Side-chain swaps in a minibinder for ATP synthase subunit delta

The target is ATP synthase subunit delta from the Patescibacteria group, possibly just one domain of it.

Target sequence: MKIASKQYAESLYQAVQNKNDSRIKDAIKIFFQILVQNNDLSKADEIINEFVKIWNKENGIIEAGVESAKTLDNNIIKLLNNYIIKLSGAKTVILNQKINKDILGGVIIKYGDKILDGSLRMRLGELRRSLVI

Starting binder, a 64-residue minibinder: QNEKVKRNRRARRLARRLLLLPGLYEKLKKRAEEEGEDMTEEEFMKKLFKKFDEEVEEEEEEEQ

Structure prediction before any mutation:
Amino acid sequence: MKIASKQYAESLYQAVQNKNDSRIKDAIKIFFQILVQNNDLSKADEIINEFVKIWNKENGIIEAGVESAKTLDNNIIKLLNNYIIKLSGAKTVILNQKINKDILGGVIIKYGDKILDGSLRMRLGELRRSLVI
Amino acid sequence: QNEKVKRNRRARRLARRLLLLPGLYEKLKKRAEEEGEDMTEEEFMKKLFKKFDEEVEEEEEEEQ
């Protein structure tokens, strides 16, 4: 029997719904036994990735990567968070910051299948346009 | 809302707990082979899950 990683992930998602932490731990153990029995342990990383995708979709959560040459201050992080919420329609955004010194300036934002170059440049452009009458 | 943040934290905890098991499985499998241990799959899984429970308890203590 061949089971795709997405099918495993959906099954795990259903198995942990409406359970306390103790029952969730037991569900994880049973799920692991099934992976071993089916000789699918090598799929574990893919299954976890698919599980997180299902969880985020069902809960209105989007994960976004932010790359910048320097650590961003909290004010810029708040602006980026609100900007991505506006663009994506998500209820919640999780920003994952990464320093990339090869960037000459600004930020690169990645969420879903989208890449946005120059978020700081884009934010400054928005501010300039809001001030021009 | 706070509910969505709590659910996201639960997903991350679940993913971390799942990631523990493949590593523990391989580590214990190698040790058993090196020591020449001859145990049933049931005995091995019991030992594995004991180690898993210990790792989870340590994480919970550190999170306080």

The site is mostly helical. It includes the target's hydrophobic I24, I28, F31, F32, I48, F51 and W55, the charged D21, K25 and K29, and strands carrying I61, E63, T92 and I94. The binder meets it with two helices. All structures and binding changes here are computed, and none has been checked by measurement.

Each mutant is made from the current lead, the best design so far, and compared with it. Swapped positions always belong to the binder.

1. The first mutant swaps R to K at position 10, in the first helix, where R10 has no steady target contact. Would it be preferred over the current lead, the starting design? Result: No, the lead is predicted to bind better. The mutant cannot be placed reliably, and the contacts do not explain why.

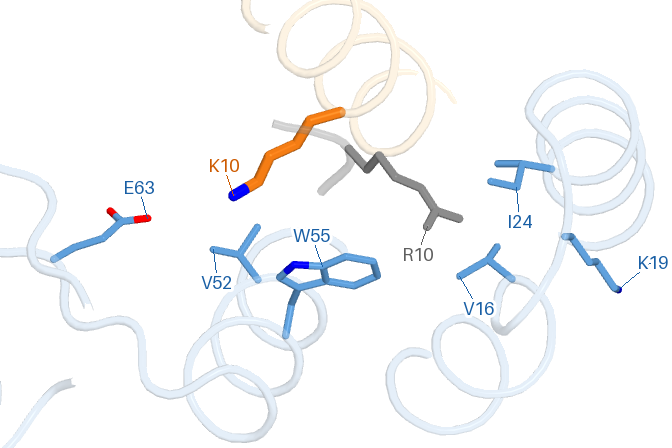
R to K at position 10, overlaid on the lead's pose near target K19, I24 and W55, with the old side chain gray, the new one orange and target residues blue. Throughout, dashed lines are the polar contacts of just the one model drawn; only those that persist from model to model count as bonds in the text.

2. Next come K to R at position 4, near the like-charged target K91, and A to S at position 11, against target W55. Is this mutant affinity-enhancing, affinity-reducing or neutral? Result: Strongly affinity-reducing, by prediction, with no dependable pose. A hydroxyl may suit the tryptophan face less than a methyl does, though either swap could be responsible.

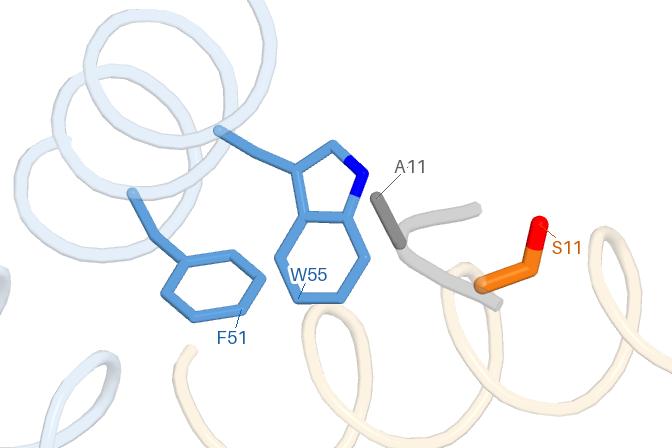
A to S at position 11, overlaid on the lead's pose beside target F51 and W55.

3. Binder L19 rests against target I48. Does L to E at position 19 improve binding? Result: No, a large regression is predicted, and the pose is uncertain. This particular lead may depend on leucine's hydrophobic contact, or tolerate a negative charge near target D45 poorly.

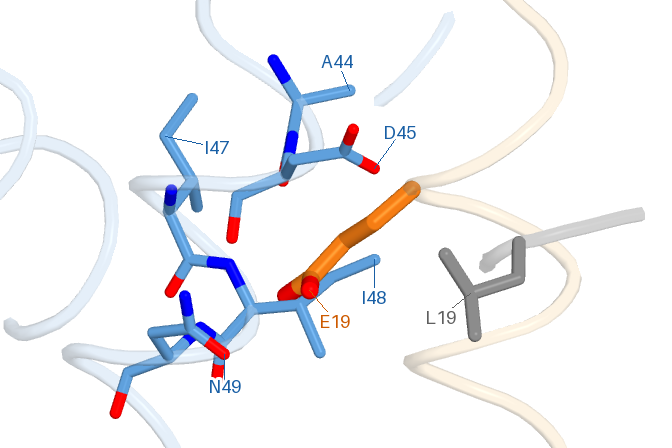
L to E at position 19, overlaid on the lead's pose near target D45 and I48.

4. Binder A15 only grazes target I48. Does A to K at position 15 affect binding? Result: It seems to: predicted binding weakens sharply, and no reliable pose emerges. A long, charged side chain probably fits badly on this hydrophobic surface.

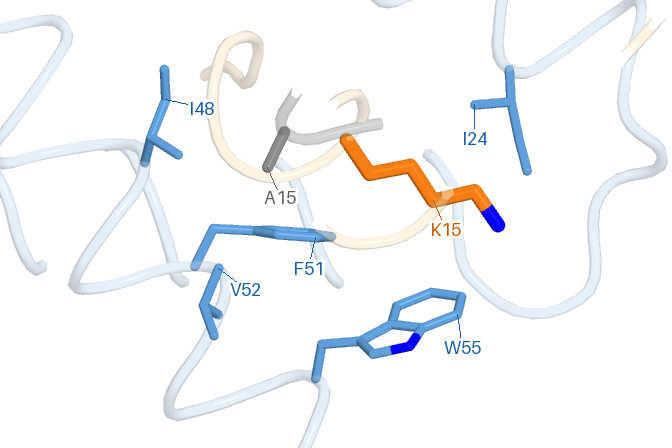
A to K at position 15, with target I48, F51, V52 and W55.

5. Binder L14 touches target I24. With L to I at position 14, where does the mutant stand? Result: Far ahead in predicted binding, so it becomes the current lead. I14 reaches target V16, I24, I28, F51 and W55, and binder A15 settles against target I48. The two side chains are the same size, so the gain likely comes from shape: isoleucine branches closer to the backbone and seems to fit this hydrophobic pocket better.

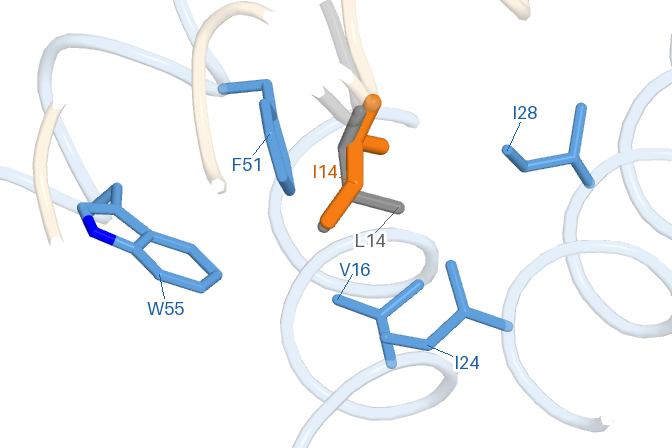
L to I at position 14, among target V16, I24, I28, F51 and W55.

6. This mutant combines A to Q at position 11, against target W55, with I to V at position 14, in that pocket. Would it be preferred over the lead? Result: No, the lead is expected to bind far better, and the mutant's placement is unclear. Glutamine may crowd the tryptophan, valine may underfill the pocket, or both.

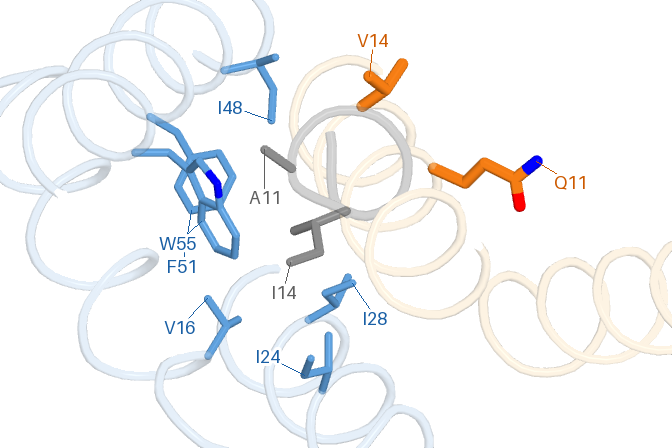
I to V at position 14 and A to Q at position 11, overlaid on the lead's pose near target I24, F51 and W55.

7. Now I to V at position 14 is paired with D to L at position 53, in the second helix, where D53 forms salt bridges with target K25 and K29. Is the pair enhancing, reducing or neutral? Result: Predicted affinity is greatly reduced, with no trustworthy pose. Valine is again a suspect, but leucine cannot form salt bridges, so the blame cannot be assigned.

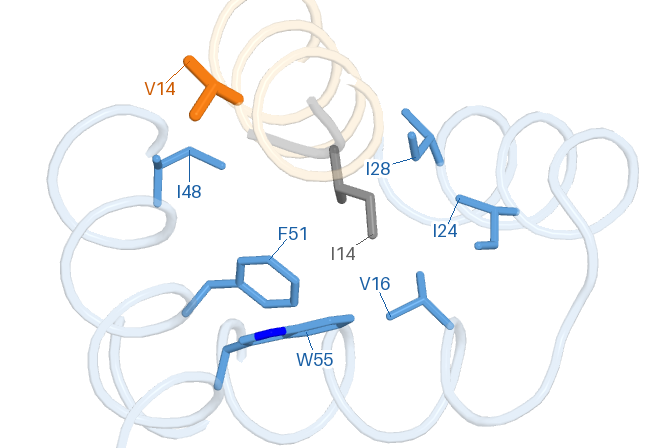
I to V at position 14, overlaid on the lead's pose among target V16, I24, I28 and F51.

8. Is A to G at position 11, facing target W55, an improvement? Result: No, a large computed regression, without a settled pose. This time the position is tested alone. Glycine removes the methyl that touches the ring and tends to loosen helices, and either effect could matter.

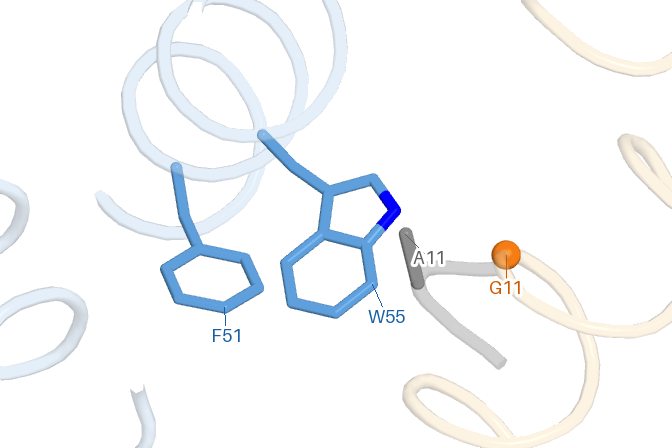
A to G at position 11, beside target F51 and W55.

9. Binder L21 touches target F32, while binder F49 touches target K29, F32 and Q33. Do L to M at position 21 and F to E at position 49 affect binding? Result: They seem to: modelled binding weakens. M21 keeps its contact. E49 stays against target K29 and hydrogen-bonds to Q33, but loses F32. Elsewhere, binder L18 trades target F31 for L12, binder F52 gains target I28, and binder I14 and A15 lose target I28 and I48 respectively. The hydrogen bond may be poor compensation for aromatic packing, though neither swap is isolated.

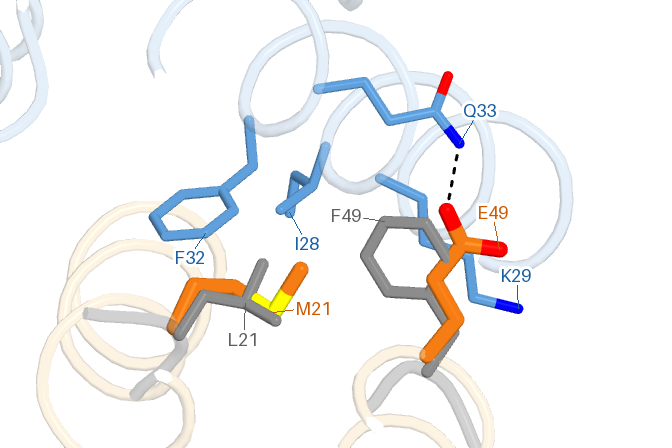
F to E at position 49 and L to M at position 21, with target K29, F32 and Q33.

10. Binder L18 touches target I28, F31 and I48; binder L19 touches target D45 and I48; binder L21 and Y25 share target F32, with Y25 also reaching V36 and L41. Where do L to F at position 18, L to A at 19, L to I at 21 and Y to V at 25 leave the mutant? Result: Far behind, as computed, and without a clear pose. Reshaping so much of the hydrophobic face probably spoils its fit.

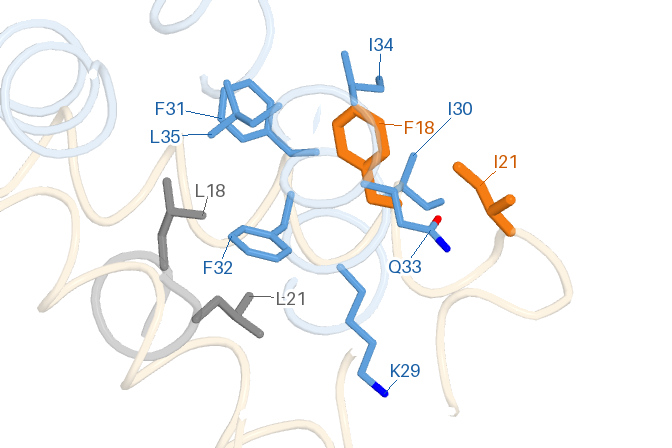
L to F at position 18 and L to I at position 21, overlaid on the lead's pose near target F31 and F32.

11. Binder E41 has no steady target contact, and binder V56 lies against target K25. Would E to D at position 41 with V to E at position 56 be preferred? Result: No, the lead is predicted to bind much better, and the mutant's pose is unresolved. Glutamate beside lysine looks attractive, but valine's contact with the lysine's hydrocarbon stem may matter more. The swap at 41 could also contribute.

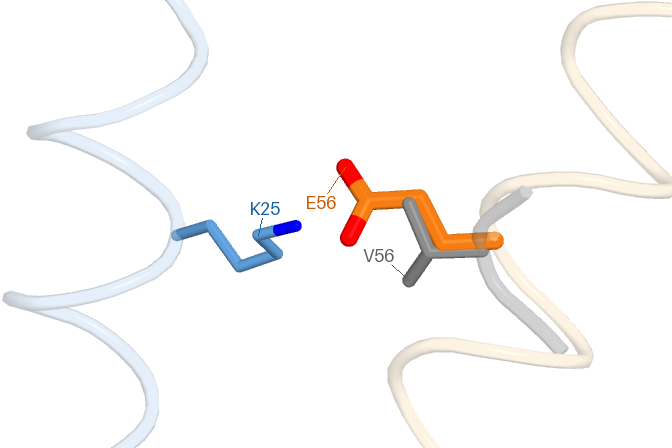
V to E at position 56, beside target K25.

12. Binder L19 contacts target D45 and I48. Does L to V at position 19 enhance affinity, reduce it or leave it alone? Result: It reduces predicted affinity. V19 keeps target I48 but loses D45; binder A15 loses target I48, while binder R17 gains target I28. The shorter, branched side chain may shift how the helix sits.

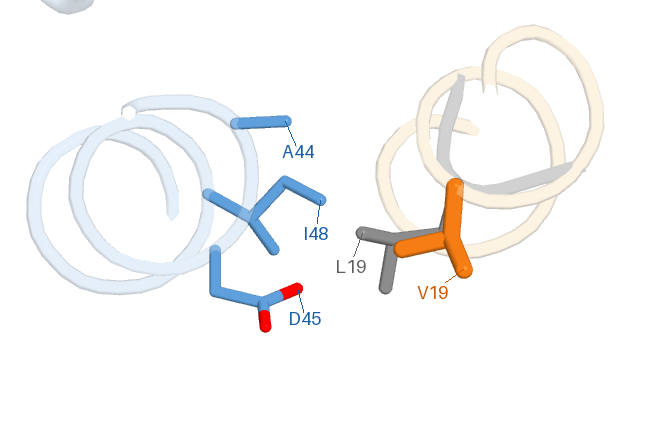
L to V at position 19, with target A44, D45 and I48.

13. This mutant has I to F at position 14 and L to F at 18, both in the hydrophobic center, plus F to N at 52, against target K25 and K29, and V to I at 56, against target K25. Is it an improvement? Result: No, a steep predicted regression, with no credible placement. The new rings may overfill the center while asparagine gives up packing, but the effects cannot be separated.

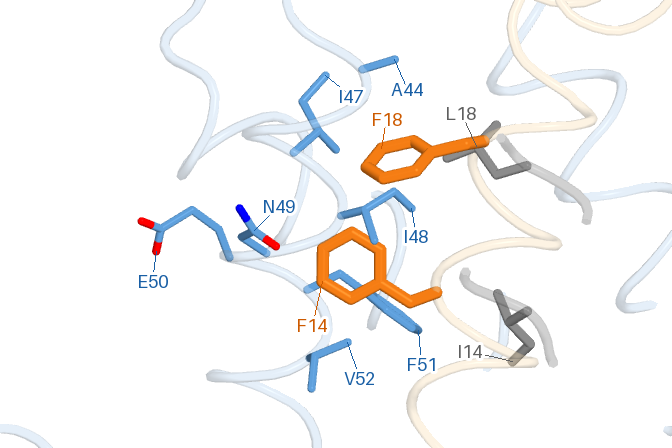
I to F at position 14 and L to F at position 18, overlaid on the lead's pose near target I48 and F51.

14. Binder A11 touches target W55, and binder R13 forms a salt bridge with target D21. Do A to P at position 11 and R to K at position 13 affect binding? Result: They seem to: expected binding falls steeply, and the pose is in doubt. Lysine keeps the charge, so helix-breaking proline is the likelier cause.

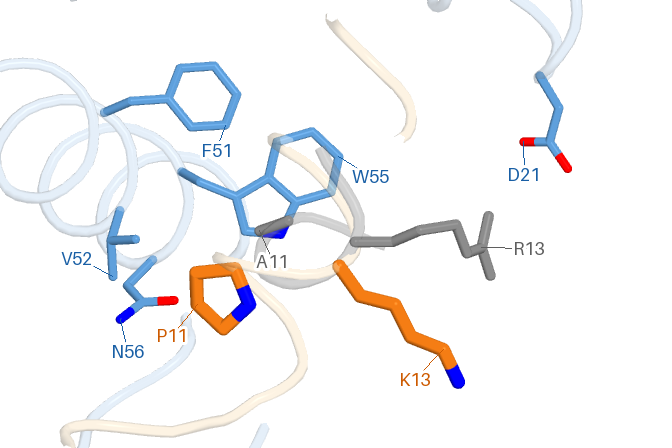
A to P at position 11 and R to K at position 13, with target D21 and W55.

15. Binder R7 has a backbone hydrogen bond to target W55. In this lead, binder R10 touches target W55, hydrogen-bonds to the K19 backbone and forms a salt bridge with D21. Where does a mutant with R to Q at position 7 and R to K at position 10 stand? Result: Ahead in predicted binding, and both swaps are carried forward. Q7 keeps the hydrogen bond, K10 retains only the W55 contact, and binder N8 gains packing against target E63. The contacts do not readily explain the gain. K10 alone hurt the starting design, so its effect may depend on context, or Q7 may outweigh it.

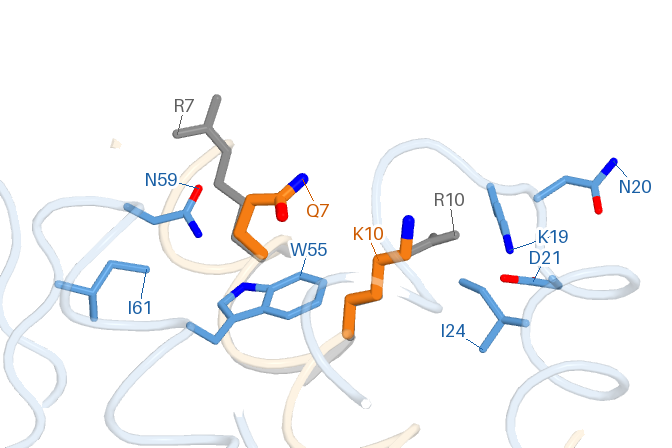
R to K at position 10 and R to Q at position 7, with target K19, D21, W55 and N59.

16. Binder R12 touches target V52 and pairs with E63, binder R17 brushes target I28, and binder F52 and D53 both engage target K25 and K29. Would R to G at position 12, R to K at 17, F to D at 52 and D to L at 53 be preferred? Result: No, the lead is modelled to bind far better, and the mutant has no firm pose. Lost salt bridges, a missing ring and a more flexible helix could all contribute.

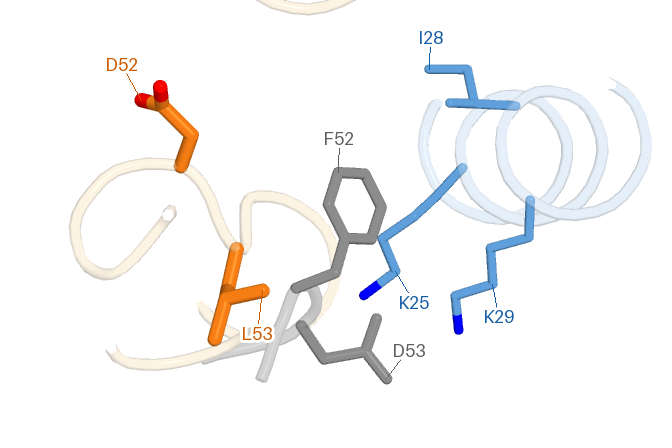
F to D at position 52 and D to L at position 53, overlaid on the lead's pose near target K25, I28 and K29.

17. Binder K4 touches target N59, I61 and T92; binder N8 hydrogen-bonds to target N56 and E63 and touches I94; binder R17 skims target I28; binder F52 lies on target K25 and K29. Are K to E at position 4, N to Y at 8, R to Q at 17 and F to W at 52 together enhancing, reducing or neutral? Result: Affinity-enhancing, by prediction, giving a new lead. E4 contacts target I61, K91 and T92. Y8 covers target I61, E63 and I94, keeping the hydrogen bond to E63. W52 adds target I28, while Q17 makes only light contact. Binder E60 gains a salt bridge with target K25, although binder V5 and R12 lose contacts. Larger rings and an acid near target K91 plausibly help, but no single swap can take the credit.

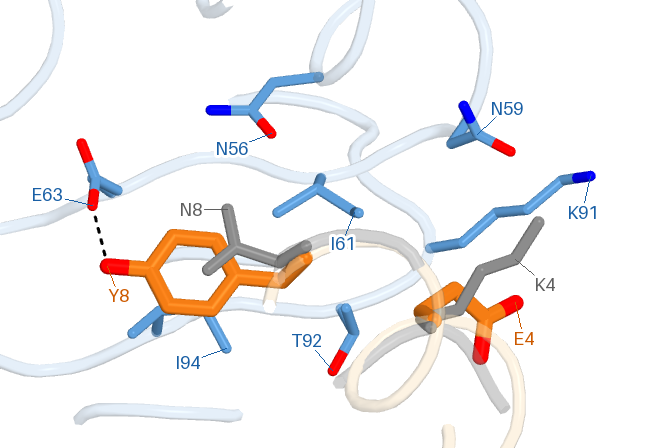
N to Y at position 8 and K to E at position 4, with target I61, E63, K91, T92 and I94.

18. Binder E57 has no steady target contact. Does E to K at position 57 improve binding? Result: No; predicted binding is about the same, and the lead stays. K57 makes no steady contact either, which probably explains why reversing the charge matters little.

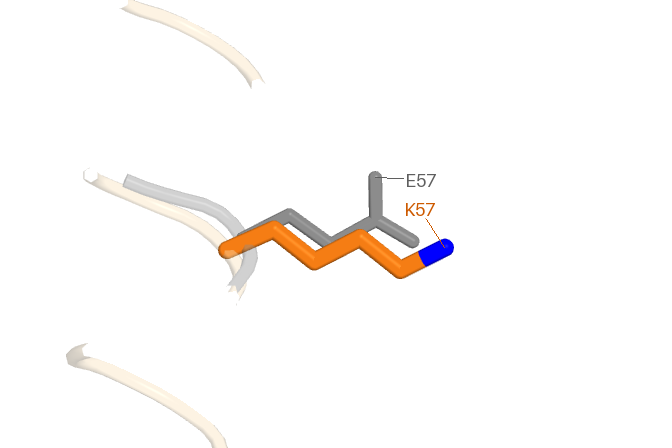
E to K at position 57, with no target residue close enough to draw.

19. Binder L19 still touches target I48. Does L to E at position 19 affect binding in the current lead? Result: It doesn't appear to in the prediction, and the lead stays. E19 keeps the contact, presumably through its hydrocarbon stem. The same swap was very costly in the starting design, so the swaps adopted since may make this position less critical.

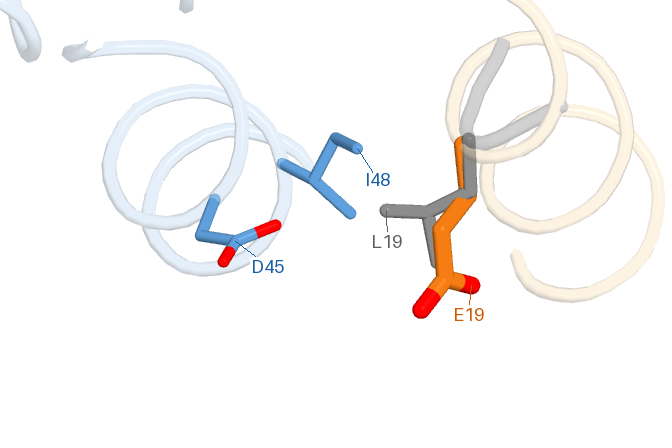
L to E at position 19, with target D45 and I48.

The best design overall is mutant 17, carrying the swaps from mutants 5, 15 and 17. It has a confidently modelled interface and is predicted to bind far better than the start.

Final sequence: QNEEVKQYRKARRIARQLLLLPGLYEKLKKRAEEEGEDMTEEEFMKKLFKKWDEEVEEEEEEEQ

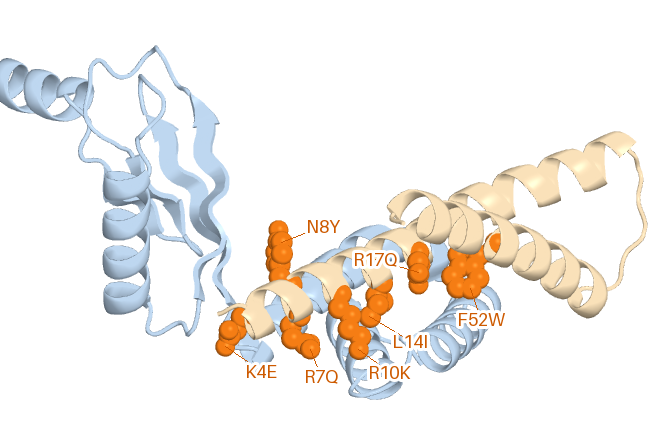
The final complex, with the target pale blue, the binder pale orange and side chains that differ from the start as orange spheres.

The predictions favor a closely fitted hydrophobic face on the binder's first helix. The clearest preference is isoleucine at position 14, among target V16, I24, F51 and W55, with small alanines at 11 and 15. The best design also keeps binder L18 and L19 against target I48, and surrounds target F32 with binder L21, P22, Y25, M45, L48 and F49.

Around this center, the favored design places binder Y8 and E4 by the target's strands and binder W52 across target K25, I28 and K29, swaps supported only as a group. Binder R13, D53 and E60 pair with target D21, K29 and K25 respectively.

The predictions argue against glycine at 11, lysine at 15 and valine at 19. More tentatively, since these swaps came with others, they disfavor polar residues or proline at 11, resizing 14 or 18, and removing the rings at 49 and 52 or the acid at 53. A swap's computed effect can change with the rest of the binder, as glutamate at 19 shows.